Target, DUF7668 domain-containing protein: MIEDVVRQIVLLLVHGEFEKLENMKMLGPSTREEYALALQNYLRGREVLCEPPPEAFSQLEVDKTRDAKRWRVDFDLWTDRGRSDLTAQIYVEEVSPGVGHGVLYDLRVL
Starting binder, a 92-residue minibinder: SIRERLKELIKEIKELYKKGDYEELDKKIDEFYDLRDIYLNGGKPVPPRNRVRRVFRDEDPEEEIARRYKKLISRYGDLEFDEDGRLVPRNR

Co-folded model of the target and the binder:
């Protein structure tokens, strides 16, 4: 559940599919333009976002929020220079048994 | 130099974490990354990062700051610079 949700959001980010993230209600408090600008400012034409290796998704560090209603994942994005210090802050909640919904809450150097 | 200031900020950040002064720690971490961005841009101002940060009621602000610290130290605790002037993290 959590791994699949995080993979979905991260791969959409890597492929620049911000409109799809928006349509799926996965952008949290920021607009697609704000996230796209954050990526441009970080990458500066010097790096290219890449799909993470599979083990990045199988080895997630997952924390429960204080109210125990959500999981938090801080996922470092990857570029052609390897694992970056640009972190996707993702919250996941279970909306029905075994079915998760995730939002990208922030995209920053944590 | 900016390189020396970045190294100084790492030392100050370590000290603030040991003291448990999380309010100042959070500010110093922001200073480190702002200065790092300037350094990576040849010492010139950079475009503002497009981010929105809201306080979740179900988050512990000190735990959030501790997570920021741990990430920074894992990346830049022994800060080095490569031949291209990039910061070289130890734990990649």
């Amino acid at each position: 559940m959590i791994e699949d949700v995080v993979r979905q959001i991260v791969l959409l980010l890597v492929h620049g599919e911000f409109e799809k993230l928006e349509n799926m209600k996965m952008l949290g408090p920021s607009t697609r333009e704000e996230y796209a600008l954050a990526l441009q400012n970080y990458l500066r034409g010097r790096e290219v976002l890449c799909e993470p290796p599979p083990e990045a998704f199988s080895q997630l560090e997952v924390d429960k929020t204080r109210d125990a209603k959500r999981w938090r994942v801080d996922f470092d994005l990857w570029t052609d220079r390897g694992r970056s210090d640009l972190t996707a802050q993702i919250y996941v909640e279970e909306v029905s048994p075994g079915v998760g919904h995730g939002v990208l809450y922030d995209l920053r150097v944590l | 130099s900016i390189r020396e200031r970045l190294k100084e900020l790492i030392k100050e950040i370590k000290e603030l974490y040991k003291k448990g002064d999380y309010e100042e720690l959070d500010k110093k971490i922001d200073e480190f990354y702002d200065l790092r961005d300037i350094y990576l841009n040849g010492g010139k101002p950079v475009p503002p990062r497009n981010r929105v940060r809201r306080v979740f009621r179900d988050e512990d602000p000190e735990e959030e700051i501790a997570r920021r610290y741990k990430k920074l130290i894992s990346r830049y605790g022994d800060l080095e610079f490569d031949e291209d002037g990039r910061l070289v993290p130890r734990n990649r």
Every structure and every outcome below was computed rather than measured, so real binding could differ from what is described.

## Design 1: R53Y, E59M, E83K

Three loop substitutions, R53Y, E59M and E83K, were made together in the starting binder, and the calculation favored the result. Before the change, binder R53 sat close to target R108, a residue of the same charge, while E59 hydrogen bonded to target Y91 and rested against it. Afterwards Y53 lay against R108, and M59 had exchanged Y91 for T65 and R72. Position 83 had no steady target contact in either form. Nearby, binder R54 gained a salt bridge with target E34. Relief of the repulsion at R108 probably contributed, though the three substitutions were not separated. All three were carried forward into the new parent.

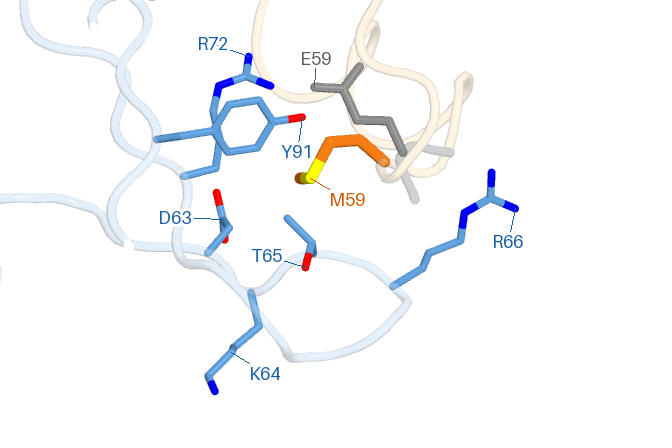
Close-up of E59M, with the old side chain in gray, the new one in orange, and target residues D63, K64, T65, R66, R72 and Y91 in blue. Only one of the repeated predictions is pictured each time, with dashes for its possible hydrogen bonds; the text goes by what most predictions agree on, which may be fewer bonds.

## Design 2: V52Y, E80L, F81Y

This design combined V52Y, E80L and F81Y, all in loops, and it was a poorer predicted binder than the parent. None of the three positions had a steady target contact before or after, so the larger side chain at 52 found nothing to press against. The changes appeared elsewhere: the side chain of binder R54 lost its hydrogen bond to the backbone of target P29, and the backbone of binder R57 lost one to target R66. Those losses fit the outcome, but the contacts do not show which substitution caused them. The parent was kept.

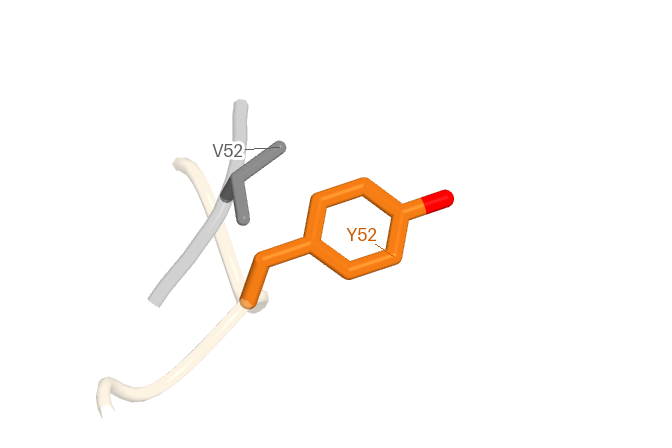
Close-up of V52Y, with the old binder laid onto the new pose and no target residue close enough to be drawn.

## Design 3: R5K, L40D

R5K, in helix 1, and L40D, in helix 2, were introduced together. The pair was expected to help binding. Position 5 did not touch the target as arginine or as lysine. At position 40, leucine had only grazed target R46, whereas the backbone of D40 hydrogen bonded to it. A negative charge beside a positive residue is a plausible reason for the gain, although the recorded bond came from the backbone and not from the new side chain. Elsewhere, binder D82 formed a salt bridge with target R81. Both substitutions joined the parent.

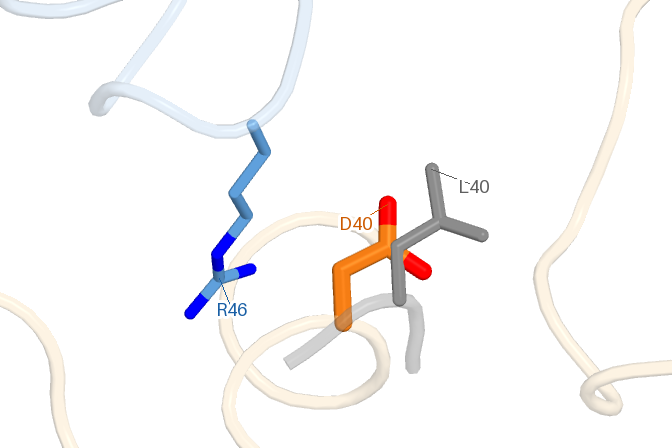
Close-up of L40D, with target residue R46 drawn.

## Design 4: F56Y, D82E, R86Y

With F56Y, D82E and R86Y, all in loops, the design was strongly disfavored by the calculation. In the parent, F56 lay against target R72, Q89, Y91 and Y105; Y56 kept only Y105. D82 had paired with target R81, and E82 lost that contact even though its charge was the same. Y86 did gain ground, hydrogen bonding to target R46 and lying against R46 and R81, where R86 had faced the like charge of R81. Binder R54 also lost its salt bridge with target E34. The added hydroxyl may have suited the surface around F56 poorly, but the three effects cannot be separated. The parent stayed as it was.

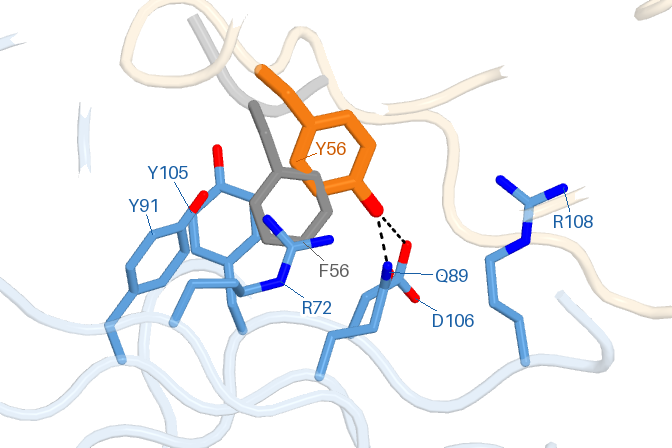
Close-up of F56Y, with target residues R72, Q89, Y91, Y105, D106 and R108 drawn.

## Design 5: R36K, R57Q

R36K, in helix 2, was paired with R57Q, in a loop, and the outcome was a much poorer predicted binder. The direct contacts gave little warning. K36 still formed the salt bridge with target D85, and the backbone of Q57 still hydrogen bonded to target R66. Further away, binder Y33 no longer lay against target L110, and the side chain of R54 exchanged the backbone of P29 for that of Y105. These shifts seem too small to explain so large a loss, and its cause remains unclear. Neither substitution was kept.

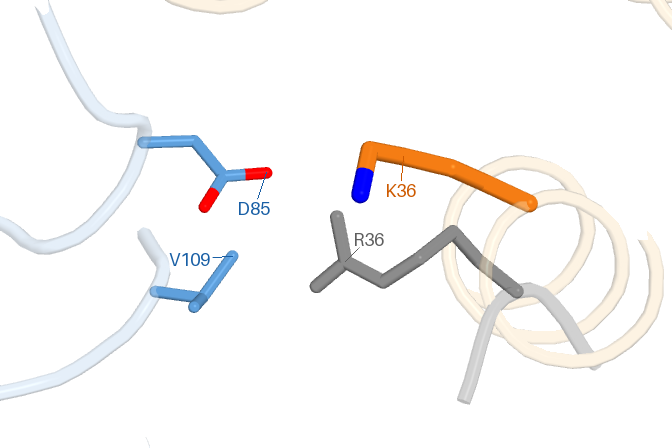
Close-up of R36K, with target residues D85 and V109 drawn.

## Design 6: R54I, R86E

Two loop arginines were replaced, by R54I and R86E, and the calculation disfavored the design by a wide margin. Parent R54 was among the busiest binder residues: it formed a salt bridge with target E34, hydrogen bonded to S30 and to the backbone of P29, and rested against P29, Y105 and D106. I54 kept the packing and lost every polar contact. R86 had only been near the like charge of target R81, and E86 touched nothing steadily. An uncharged side chain cannot pair with E34, which probably accounts for part of the loss. The parent was unchanged.

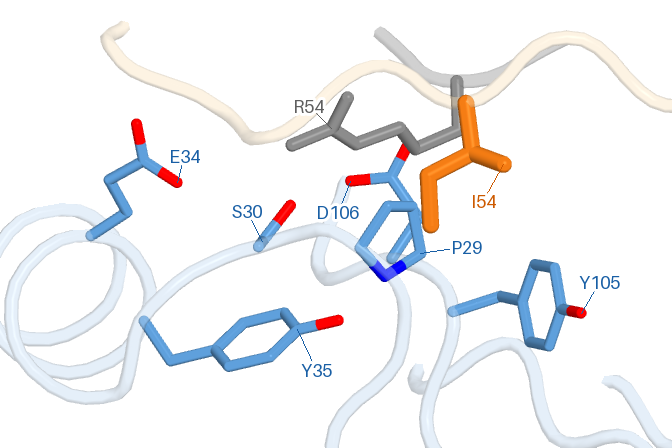
Close-up of R54I, with target residues P29, S30, E34, Y35, Y105 and D106 drawn.

## Design 7: R51Y

The single loop substitution R51Y was expected to hurt binding. R51 had no steady contact in the parent, while Y51 lay against target E34, L37 and A38 and hydrogen bonded to the backbone of E34 and Y35. Despite this, the neighboring R54 lost its salt bridge with E34 and its hydrogen bond to the backbone of P29, and F56 drew away from R72. The new aromatic ring probably crowded the area around E34 that R54 had used. The substitution was dropped.

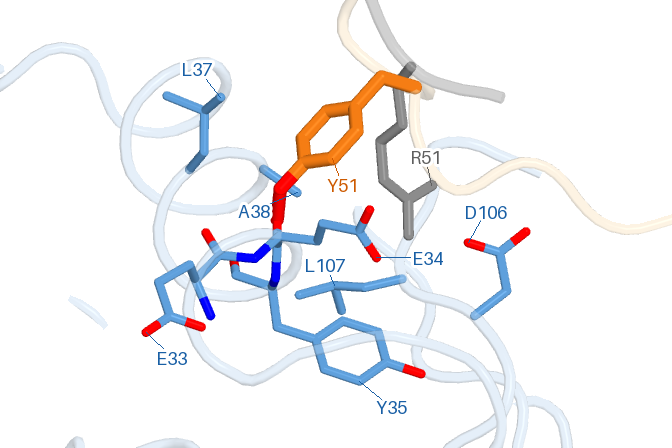
Close-up of R51Y, with target residues E33, E34, Y35, L37, A38, D106 and L107 drawn.

## Design 8: R68E, R92Q

R68E, in helix 3, and R92Q, at the end of the chain, made a far poorer predicted binder together. Parent R68 rested against target L110 with the like charge of R108 close by, and the side chain of R92 hydrogen bonded to the backbone of R81. The prediction could not place the new design reliably, so no new contacts can be described. A negative charge might have been expected to suit R108, so charge at that residue alone does not explain the result. The parent was retained.

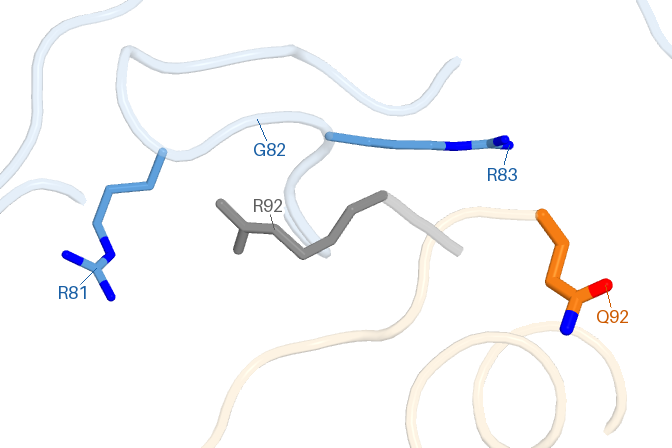
Close-up of R92Q, with the variant laid onto the earlier design's pose and target residues R81, G82 and R83 drawn.

## Design 9: D40L, F56Q

D40L, which restored the starting residue in helix 2, was combined with F56Q in a loop. The calculation strongly disfavored the pair. L40 lost the backbone hydrogen bond to target R46. Q56 kept only marginal contact with Y91 and Y105, where F56 had also covered R72 and Q89. Binder V52 did come to rest against target E34. Glutamine is polar and not aromatic, so the loss of the phenylalanine surface was probably costly, though D40L may have contributed. Neither substitution was carried forward.

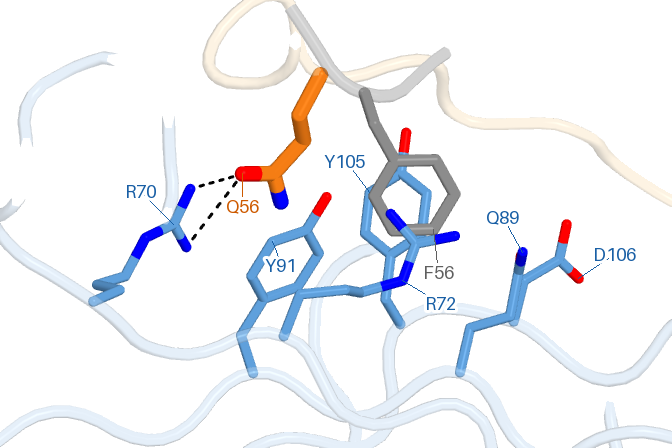
Close-up of F56Q, with target residues R70, R72, Q89, Y91, Y105 and D106 drawn.

## Design 10: R68I, K71E

This design changed two helix 3 residues, R68I and K71E, and was a far poorer predicted binder. In the parent, K71 formed a salt bridge with target D76 and lay against L110, with the like charge of R83 nearby; R68 also rested on L110. The model gave no dependable placement for either new side chain. Glutamate at 71 would face D76 with the same negative charge, a likely source of trouble, but the share due to R68I is unknown. The parent remained in place.

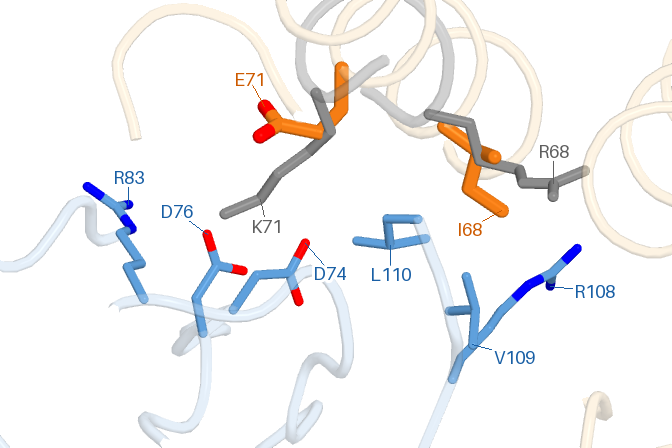
Close-up of K71E and R68I, with target residues D74, D76, R83, R108, V109 and L110 drawn.

## Design 11: V46W, N91E, R92Q

V46W, N91E and R92Q, all in loops, were tried together and were expected to hurt binding. W46 lay against target R44, which V46 had only grazed. At the chain end, N91 had rested on R83, and E91 scarcely reached it. R92 had hydrogen bonded through its side chain to the backbone of R81, and Q92 was left with marginal contact to R83. The weakened chain end probably outweighed the gain at 46, but the substitutions were not tested apart. The parent was kept.

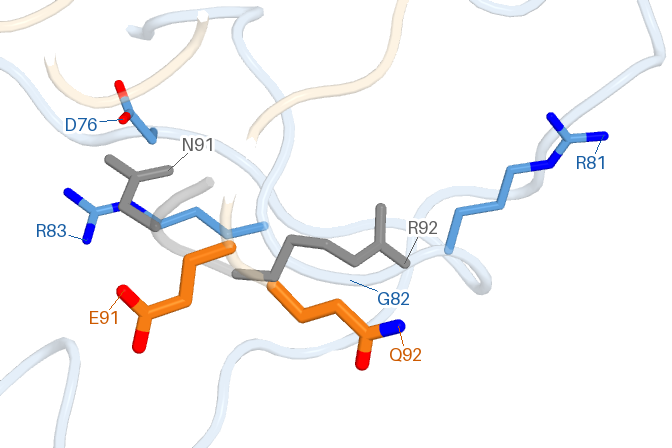
Close-up of R92Q and N91E, with target residues D76, R81, G82 and R83 drawn.

## Design 12: R49W, E64I, R68A

R49W, in a loop, was joined by E64I and R68A in helix 3, and the combination was strongly disfavored by the calculation. Parent R49 sat near the like charge of target R44, E64 formed a salt bridge with R72, and R68 rested against L110. No trustworthy pose emerged, so the new contacts are unknown. Isoleucine cannot form the salt bridge with R72, which is one probable cost among three changes. All three were discarded.

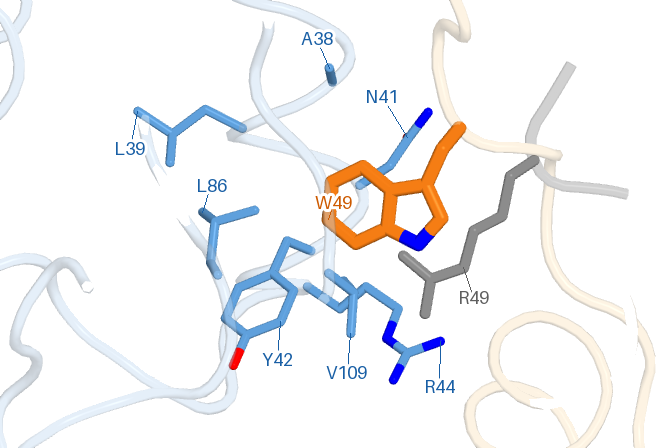
Close-up of R49W, with target residues A38, L39, N41, Y42, R44, L86 and V109 drawn.

## Design 13: D58Y, R92Q

The loop substitutions D58Y and R92Q together gave a poorer predicted binder. D58 had formed a salt bridge with target R70, hydrogen bonded to Y91 and, backbone to backbone, to R66, and rested against T65 and Y91, despite the like charge of D67. Y58 only skimmed Q89, Y105 and D106. Q92 held on, lying against R83 and hydrogen bonding to its backbone. The binder shifted on the target, and Y53 and R54 lost contacts as well. Tyrosine has no negative charge to offer R70, which probably mattered. The parent stood.

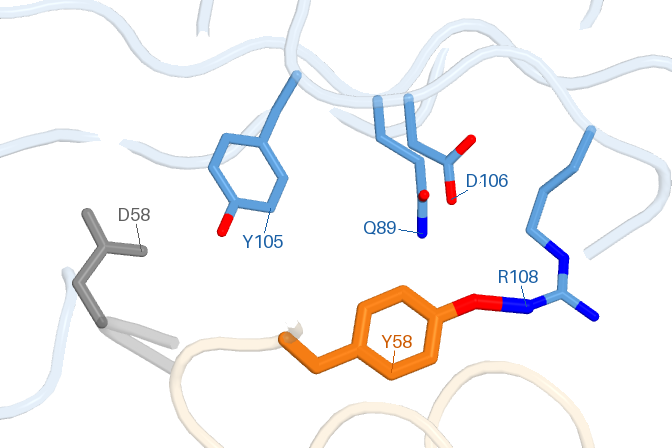
Close-up of D58Y, with the old binder laid onto the new pose and target residues Q89, Y105, D106 and R108 drawn.

## Design 14: R49L, D60N, R68A

R49L and D60N, in loops, accompanied R68A in helix 3. Together they were expected to hurt binding badly. R49 had been close to the like charge of target R44, D60 had made slight contact with R66, and R68 had rested against L110. The new design could not be placed with confidence. Removing the repulsion near R44 did not rescue it, and alanine at 68 is probably too small to cover L110 as arginine did. The parent was unchanged.

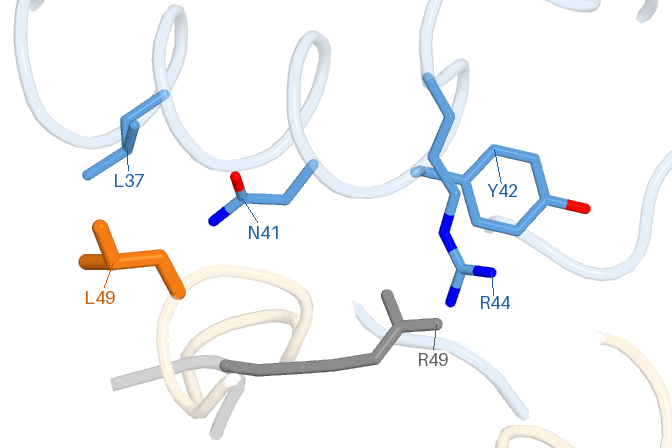
Close-up of R49L, with target residues L37, N41, Y42 and R44 drawn.

## Design 15: R54Y, F56Y

Two neighboring loop residues were changed, R54Y and F56Y, and the calculation disfavored the design. Y54 kept only faint contact with target S30 and D106, losing the salt bridge with E34 and the hydrogen bonds R54 had made. Y56 moved to P29 and left R72, Q89, Y91 and Y105. Binder D58 also lost Y91. As tyrosine carries no positive charge, it could not replace R54 opposite E34, a likely part of the loss. Both substitutions were rejected.

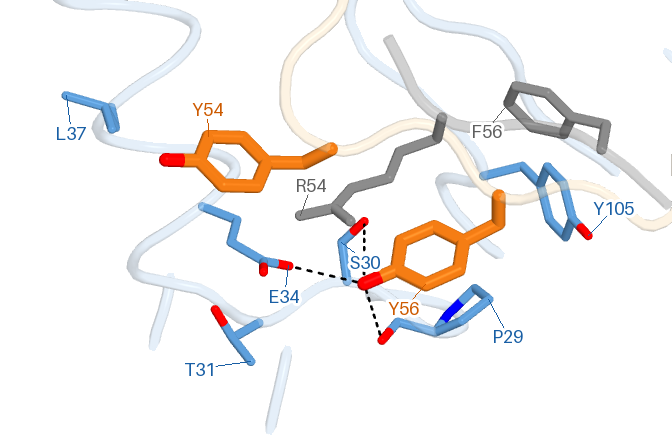
Close-up of R54Y and F56Y, with the old binder laid onto the new pose and target residues P29, S30, T31, E34, L37 and Y105 drawn.

## Design 16: S74A

S74A, a single substitution in helix 3, was a better predicted binder than the parent. Neither serine nor alanine had a steady contact with the target, so the interface does not explain the gain. Alanine generally suits helices better than serine, and a steadier helix 3 is one possible reason. A74 was carried into the new parent.

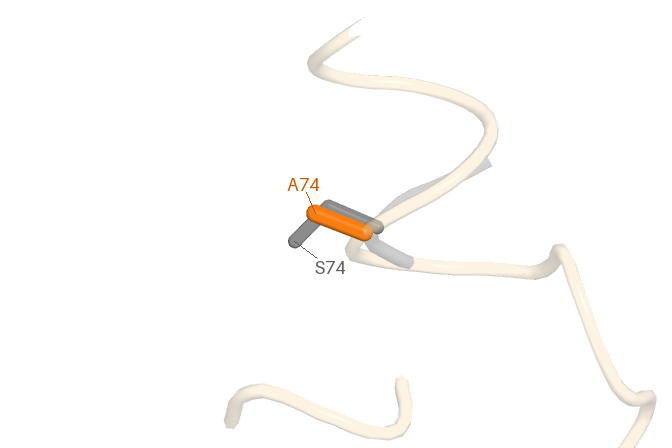
Close-up of S74A, with no target residue close enough to be drawn.

## Design 17: R49F, R92K

R49F and R92K, both in loops, were strongly disfavored by the calculation as a pair. F49 lay against target Y42, whereas R49 had sat near the like charge of R44. K92 lost the contact R92 had made with R83. Elsewhere, binder R51 lost a salt bridge with target D106, Y53 left R108, and R54 lost its hydrogen bond to the backbone of P29. The bulky ring at 49 may have disturbed the neighboring loop, although R92K could share the blame. The parent was retained.

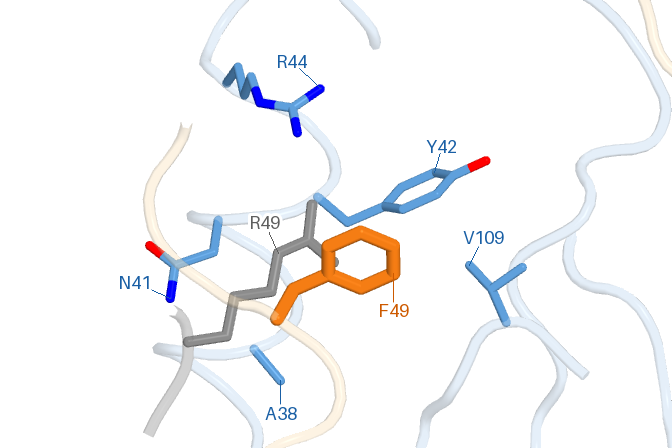
Close-up of R49F, with the old binder laid onto the new pose and target residues A38, N41, Y42, R44 and V109 drawn.

## Design 18: Y76L

The lone helix 3 substitution Y76L was expected to hurt binding severely. Y76 had hydrogen bonded to target D85, and L76 made no steady contact. Salt bridges from binder R51 to D106 and from D82 to R81 also disappeared, while Y33 gained a hydrogen bond to the backbone of L110. A leucine side chain cannot hydrogen bond, which probably explains much of the loss. The substitution was not kept.

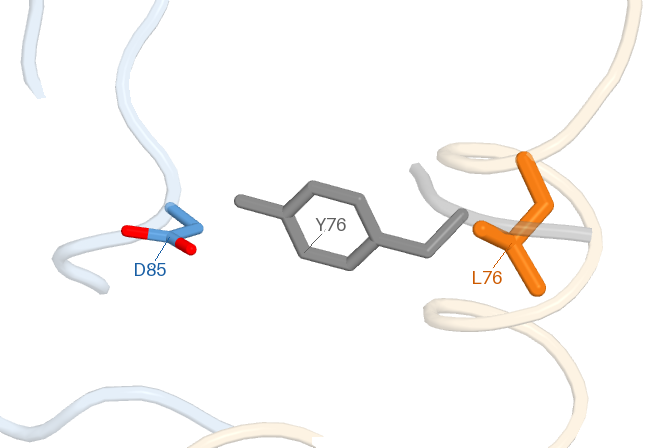
Close-up of Y76L, with target residue D85 drawn.

## The best design

The best predicted binder was the parent set by design 16, which carried R5K, L40D, R53Y, E59M, S74A and E83K. It was favored by a large margin over the starting binder.

Final binder: SIREKLKELIKEIKELYKKGDYEELDKKIDEFYDLRDIYDNGGKPVPPRNRVYRVFRDMDPEEEIARRYKKLIARYGDLEFDKDGRLVPRNR

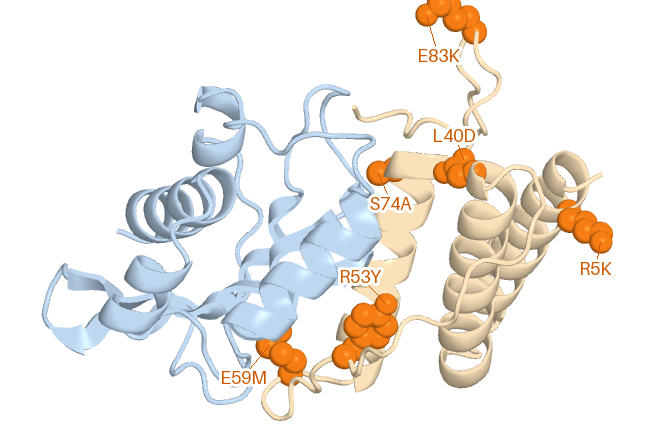
The whole final complex, with the target in pale blue, the binder in pale orange, and the side chains that differ from the start shown as orange spheres.

## What this target wants from a binder

The predictions favored a charged, polar interface around one aromatic anchor. At 54 they favored arginine, which reached target E34, S30 and P29; isoleucine and tyrosine both lost those polar contacts. At 56 they favored phenylalanine over tyrosine or glutamine, and at 58 aspartate, which paired with R70. All of these alternatives were tested alongside other changes, so their individual costs are uncertain.

On the helices, Y76 had the clearest support, since its loss was tested alone. R36 faced D85, but lysine there, combined with R57Q, fared badly even with the salt bridge intact. K71 and E64 matched the charges of D76 and R72, and R67 and R75 paired with target acids but were never varied. Arginine was favored at 68 over glutamate, isoleucine and alanine, always in combinations, even with R108 nearby.

The predictions advise against filling 49 with tryptophan, phenylalanine or leucine, or 51 with tyrosine: new packing there did not pay. Changes to R92 also fared poorly, though never alone. Tyrosine at 53 and methionine at 59 came with a gain, as did aspartate at 40, but only in groups. Alanine at 74 helped by itself, a reminder that a useful substitution need not touch the target.